The target is the PucR C-terminal helix-turn-helix domain-containing protein from Actinomycetes.

Target sequence, possibly one domain of the protein: MLDVATQFNDVGIFDLNDLGLRVAMAGEPELGTLLVQRYLAPVNVQGDFGTELITTLREYFVAERQIARAARKLGIHPNSMRYRLHRFEEIVDVSLEDPKVLTELWWALEYAYVHQNDVRIAVE

Starting nanobody, numbered sequentially along its chain: EVQLVESGGGLVQAGGSLRLSCAASGFTVSKKHMYWYRQAPGKEREWVAAIYKDGSTGYADSVKGRFTISRDNSKNTVYLQMNSLKPEDTAVYYCNVLLKDSSGNRRDYWGQGTQVTVSS

Co-folded model of the target and the binder:
């Protein structure tokens, strides 16, 4: 419990629901690795653009999937935001409207952030 | 066999217009997201415009309001209407689609590109 809380200390104030999911994540490294391979590895082969896509997806989740809010924080137009999200969907062959995809993608993003901070390295 | 063939580039004065065409074969343009990119000398290739399979469109900030992407499904062709051209628009313009190849791998397909040169 304490080691997991230290790993996710960047949230500042602990939410028991958020901490609970991250406890499960720390206990399931095989699942975390599989989800990173499924959702992030195909994007990682895009080089610098792939890194840009991963950053975009993180901000998308932080912005509660509100395109305009995420785009403003990234300093880009909402149309550029939509472009990036569509490219991600095409590369991974998924829909960001699918709740299962959103859940698994969030897990992959959090797992990669905690373990290596570089999704390119994490998927190799 | 997937092919994308761009045409319509050329030399134009600033403030002028050009219309680029991308003739596609081997797939149906209306069933895919289609993109225009450009690459200026010494710069990375950058996204310019998209037309999505649902018919909606998107544009990079640098071209919004001046460029219009469209398609003619009967000709299996995507267009880029470029108005109010600026010297900064000088680049090779590429058409792009992402498709599964015969092995099931997802692959970007690119045309040969068409040169657009805008003189001041």
């Amino acid at each position: 419990m304490l080691d997991v809380a230290t790993q996710f200390n960047d949230v500042g104030i602990f939410d028991l629901n958020d901490l609970g999911l991250r406890v499960a994540m720390a206990g399931e490294p095989e699942l975390g690795t599989l989800l990173v391979q499924r959702y992030l590895a195909p994007v990682n082969v895009q080089g610098d653009f792939g890194t840009e896509l991963i950053t975009t997806l993180r901000e998308y989740f932080v912005a509660e999937r509100q395109i305009a809010r995420a785009a403003r924080k990234l300093g880009i137009h909402p149309n550029s935001m939509r472009y990036r999200l569509h490219r991600f969907e095409e590369i991974v062959d998924v829909s960001l409207e699918d709740p299962k995809v959103l859940t698994e993608l969030w897990w992959a993003l959090e797992y990669a952030y905690v373990h290596q901070n570089d999704v390119r390295i994490a998927v190799e | 066999e997937v092919q994308l063939v761009e045409s319509g580039g050329g030399l134009v004065q600033a403030g002028g217009s050009l219309r680029l065409s991308c003739a596609a074969s081997g797939f149906t343009v209306s069933k895919k997201h289609m993109y225009w990119y450009r690459q200026a000398p010494g710069k990375e290739r950058e996204w310019v415009a998209a037309i999505y399979k649902d018919g909606s469109t998107g544009y990079a900030d640098s071209v919004k309001g001046r460029f219009t992407i469209s398609r003619d499904n009967s000709k299996n062709t995507v267009y880029l209407q470029m108005n109010s051209l600026k010297p900064e628009d000088t680049a090779v313009y590429y058409c792009n689609v992402l498709l599964k190849d015969s092995s099931g791998n997802r692959r970007d397909y690119w045309g040969q590109g068409t040169q657009v040169t805008v003189s001041s």

All structures and outcomes below are a model's predictions, and none has been checked by experiment.

The first design combined Y52R in the binder's CDR2 with N96Y in CDR3. Y52 had rested against the target's H86, while N96 only grazed the target's R87. Together they ranked far worse than the start, and the model could not place the binder with confidence. A positive charge may have been unwelcome near the target's R82 and H86, though either mutation could have been responsible.

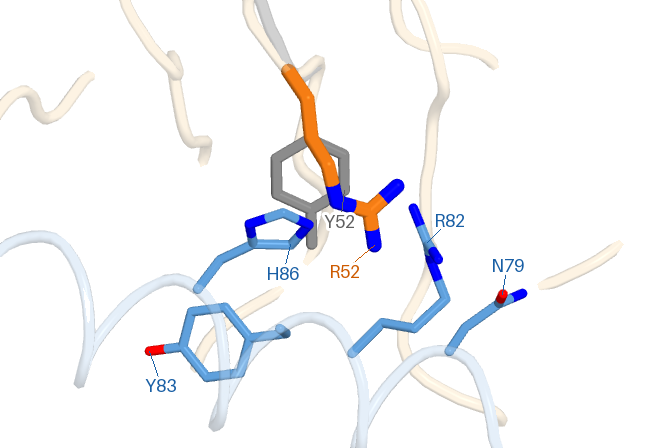
Y52R overlaid on the earlier pose, with the old side chain in gray, the new one in orange, and target residues N79, R82, Y83 and H86 in blue. Throughout, dashed lines are the polar contacts of just the one model drawn; the text goes by what most predictions agree on, which may be fewer bonds.

H33S, in CDR1, replaced a histidine that lay against the target's E90. This was predicted to be advantageous, and it became the best design so far. The serine donated a hydrogen bond to E90, suggesting that a small hydroxyl suited the carboxylate better than a bulky ring did.

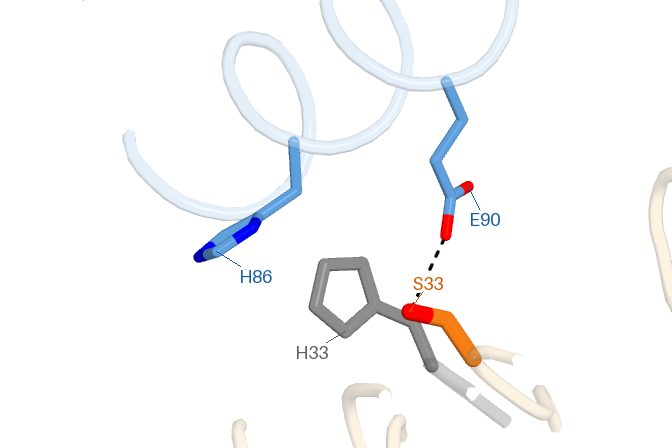
H33S with the target's H86 and E90.

On that background, S33T altered the new partner of E90, and L98R replaced a CDR3 leucine that packed against the target's E90 and I91. The pair was computed to be strongly unfavorable, leaving no reliable pose. Threonine's extra methyl may have crowded the site, or arginine may have been a poor substitute beside the nonpolar I91.

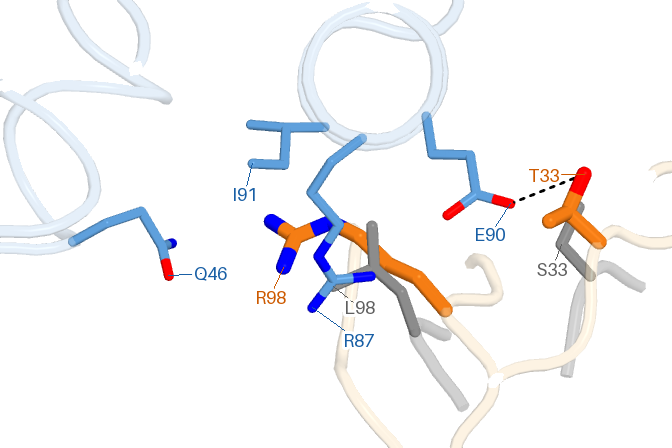
S33T and L98R with the target's Q46, R87, E90 and I91.

Next came G58L and Y59L in CDR2. G58 had no lasting contact with the target, and Y59 hydrogen-bonded through its backbone to the target's N79. The design ranked better, and both leucines were carried forward. L59 kept the backbone bond, while L58 settled against the target's N79, R82 and Y83. Filling that space with a nonpolar side chain plausibly helped, although neither mutation was tested alone.

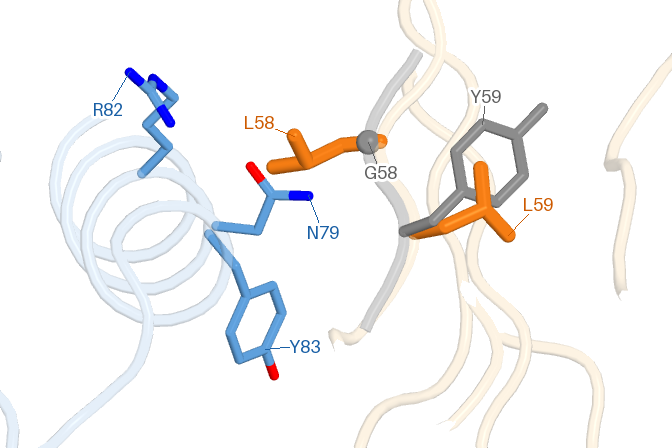
G58L and Y59L with the target's N79, R82 and Y83.

N105R changed a CDR3 residue that had no consistent contact with the target. It was predicted to be tolerated, ranking about level with the best design so far, and was not kept. The arginine found no steady partner either, which probably explains why it mattered so little.

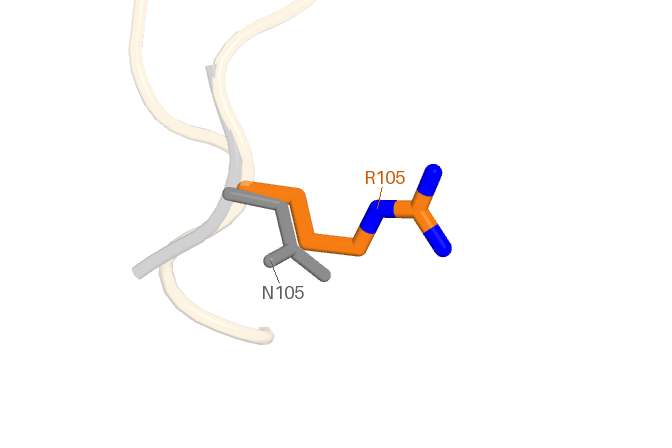
N105R, with no target residue near enough to be drawn.

Another design paired Y52F, at the contact with the target's H86, with N96Y, at the edge of the target's R87. The ranking was essentially unchanged, so neither was adopted. F52 still lay against H86, and the binder's Y35 gained a hydrogen bond to that histidine. Y96 packed against R87 and hydrogen-bonded to it, but the binder's D108 lost its salt bridge to the same arginine, so gains and losses may have canceled. Since Y96 was accommodated here, Y52R became the likelier problem in the first design.

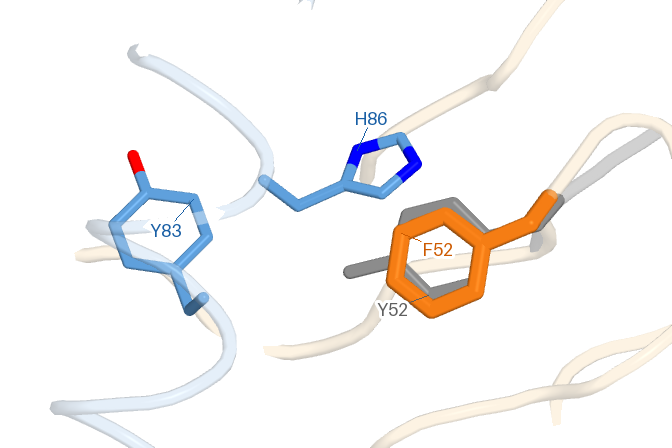
Y52F with the target's Y83 and H86.

R106Y replaced a CDR3 arginine that lay along the target's I91 and D93 and formed a salt bridge with D93. The model predicted this to be severely damaging and found no convincing pose. Tyrosine has no positive charge to offer an aspartate, so the missing ion pair was a likely cause.

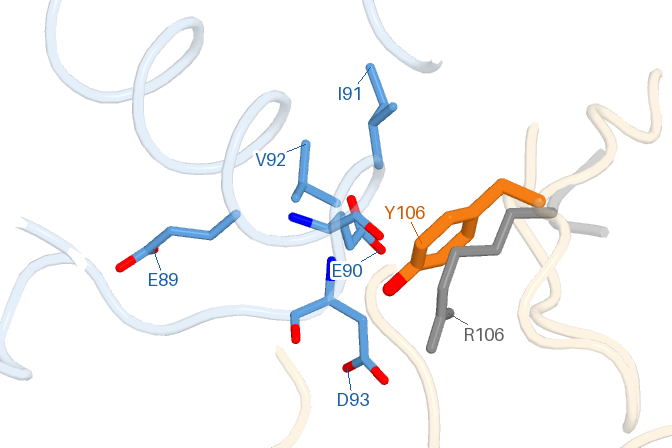
R106Y overlaid on the earlier pose, with the target's E89, E90, I91, V92 and D93.

Y35F removed a single hydroxyl from CDR1. The tyrosine had packed against the target's Y83, R87 and E90 and hydrogen-bonded to E90. The design ranked far worse. F35 retained only the contact with Y83, and a new hydrogen bond from the binder's Y52 to the target's H86 did not compensate. The hydroxyl apparently tied the ring to E90 and held it in place along the target's helix.

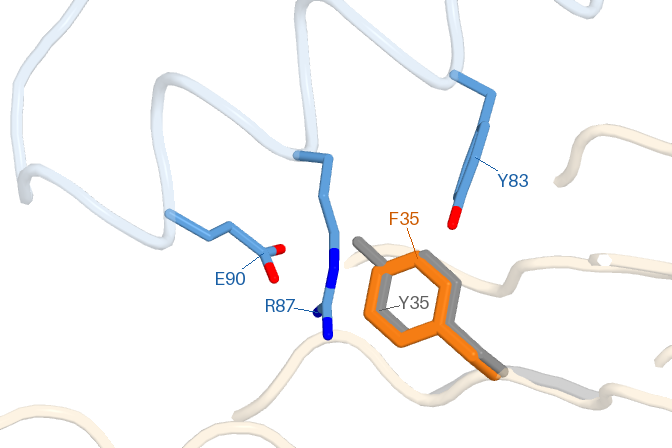
Y35F with the target's Y83, R87 and E90.

With L98G, the binder gave up the side chain that covered the target's E90 and I91. This was computed to be unfavorable. Glycine made no steady contact, and the binder's R106 lost both its packing and its salt bridge with the target's D93, which the binder's K100 now touched. The leucine therefore seemed to supply nonpolar contact and also to help position the CDR3 loop.

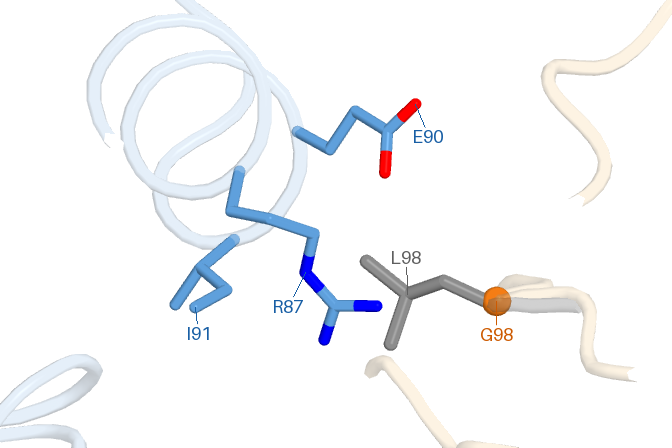
L98G with the target's R87, E90 and I91.

S33R and D108N were then tried together. In the best design so far, S33 only brushed the target's E90, while D108 in CDR3 formed a salt bridge with the target's R87. The combination ranked far worse and could not be docked with confidence. Asparagine keeps aspartate's shape but lacks its charge, and arginine may have been too large for position 33, so there were two plausible causes.

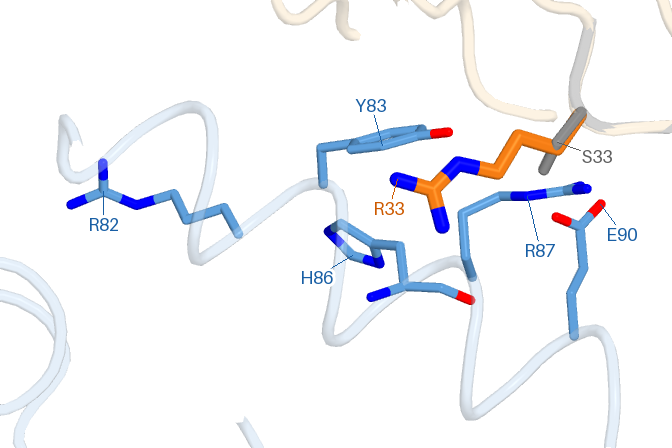
S33R overlaid on the earlier pose, with the target's R82, Y83, H86, R87 and E90.

D108Q changed only the binder's salt-bridge partner for the target's R87. The prediction was that it would be highly damaging, and no dependable pose emerged. Glutamine can form hydrogen bonds, but it is longer and neutral, which suggested that polarity alone could not replace a well-placed negative charge.

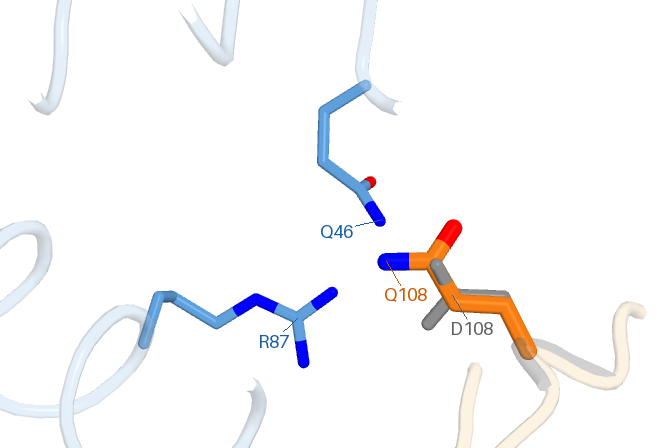
D108Q overlaid on the earlier pose, with the target's Q46 and R87.

In CDR2, Y52Q replaced the ring beside the target's H86, and L58M replaced the leucine against the target's N79, R82 and Y83. This design ranked worse. Q52 still touched H86, and the binder's S33 gained a hydrogen bond to it, while M58 kept R82 and Y83 but traded N79 for H86. Two flexible side chains may have fitted less snugly than a ring and a branched leucine, although the contacts did not clearly explain the decline.

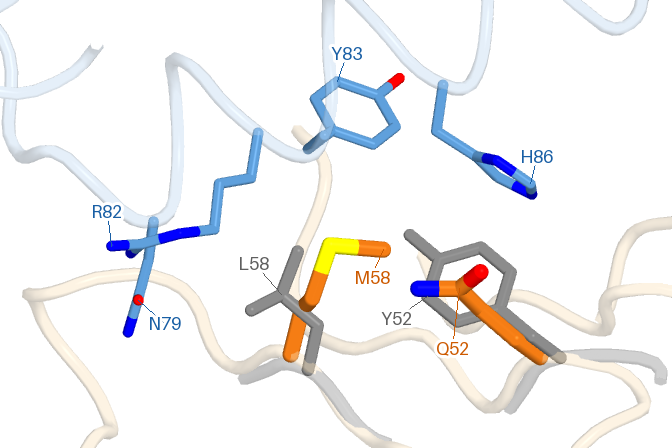
Y52Q and L58M with the target's N79, R82, Y83 and H86.

The next design carried S33N, at the light contact with the target's E90, and D108T, at the salt bridge with the target's R87. It was computed to be very unfavorable, and the binder's placement became uncertain. Threonine cannot form that ion pair, which could have been enough to explain the result, so the effect of N33 remained unknown.

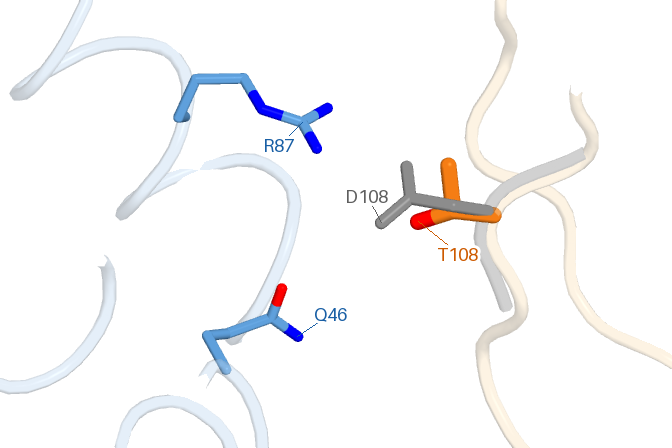
D108T overlaid on the earlier pose, with the target's Q46 and R87.

N96P put a proline at the base of CDR3, where the asparagine had only skimmed the target's R87. It was predicted to be advantageous and gave a new best design so far. The proline had no steady target contact of its own. Further along the loop, however, the binder's N105 now packed against the target's V45, and the backbone of R106 hydrogen-bonded to the target's Q46. Proline restricts the backbone, so it may have steered CDR3 toward this additional patch.

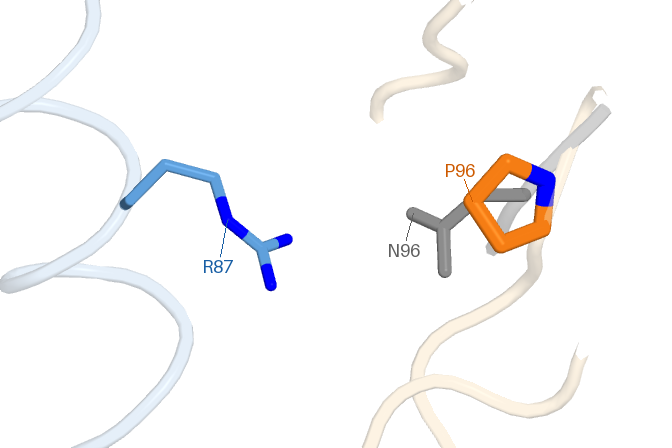
N96P with the target's R87.

In the proline-containing design, D108L exchanged the aspartate paired with the target's R87 for a nonpolar residue of similar size. It ranked far worse, with no trustworthy pose. Leucine offers arginine neither a charge nor a hydrogen bond, and the added CDR3 contacts apparently could not cover that loss.

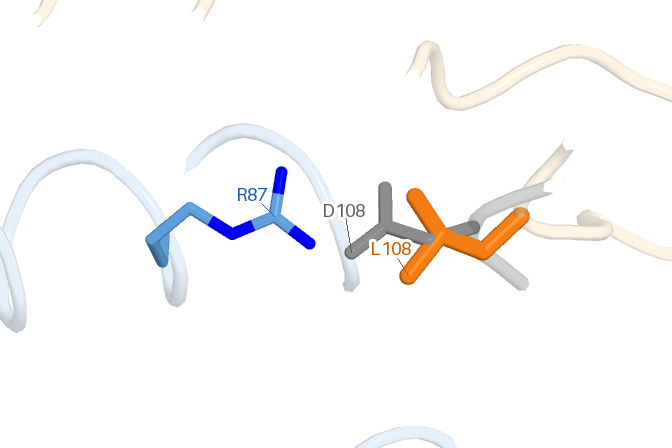
D108L overlaid on the earlier pose, with the target's R87.

Y52F was then combined with R107Y. Y52 lay against the target's H86, and R107 in CDR3 hydrogen-bonded to the backbone of the target's V45. The pair was predicted to be strongly damaging. F52 preserved its contact, but Y107 had no steady partner, and the binder's N105 and R106 lost their contacts with V45 and Q46. R106 also stopped packing against the target's D93. A new salt bridge from the binder's K100 to D93 and a hydrogen bond from R106 to the backbone of the target's I91 did not make up for this. Because Y52F had appeared in a tolerated design, R107Y was the likelier cause, perhaps by releasing the loop from V45.

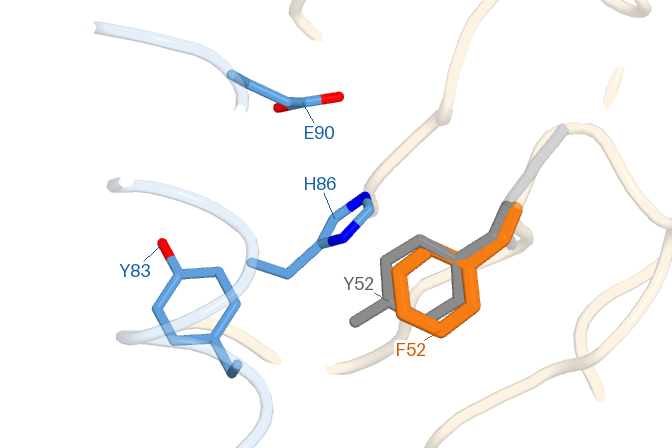
Y52F with the target's Y83, H86 and E90.

D108W placed a large aromatic ring where the binder's aspartate had paired with the target's R87. The mutation was computed to be highly unfavorable, and the model settled on no clear pose. Tryptophan can stack against arginine, but here that apparently could not stand in for the charge, which every replacement at this position had removed.

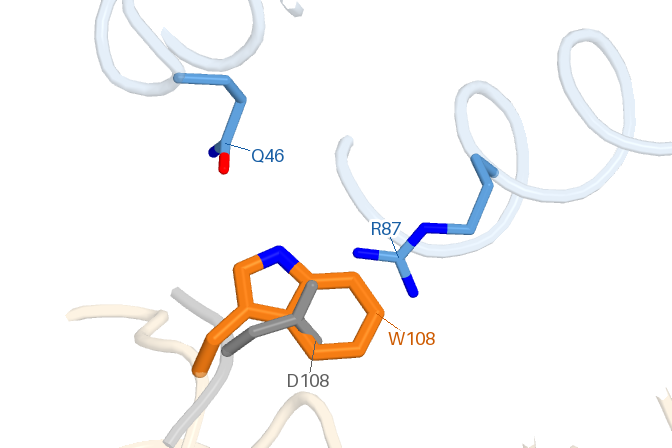
D108W overlaid on the earlier pose, with the target's Q46 and R87.

The best design overall carried H33S, G58L, Y59L and N96P. It ranked far better than the start, and its interface was predicted with confidence.

Final sequence: EVQLVESGGGLVQAGGSLRLSCAASGFTVSKKSMYWYRQAPGKEREWVAAIYKDGSTLLADSVKGRFTISRDNSKNTVYLQMNSLKPEDTAVYYCPVLLKDSSGNRRDYWGQGTQVTVSS

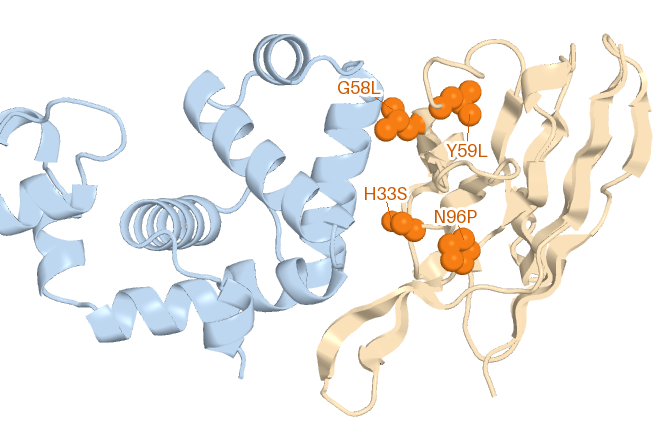
The final complex, with the target in pale blue, the binder in pale orange, and side chains that differ from the start as orange spheres.

The predictions favor a binder that meets the charges on and just beyond the target's helix from N79 to V92. That means aspartate at binder position 108 for R87, arginine at 106 for D93, and tyrosine at 35 with a small serine at 33 for E90. Around these, they favor leucine at 98 against I91, leucine at 58 against N79, R82 and Y83, and an aromatic ring at 52 beside H86. The binder's framework residues Y37 and W47 also packed against Y83, and its D61 hydrogen-bonded to the target's H77, though these were never varied. In CDR3, proline at 96 and arginine at 107 went with a loop that reached the target's V45 and Q46.

The clearest changes to avoid, according to the model, are neutralizing D108 or R106, removing the hydroxyl of Y35, and stripping away the side chain of L98. Larger residues at 33, nonaromatic residues at 52 and tyrosine at 107 also look risky, although they were only tried alongside other mutations.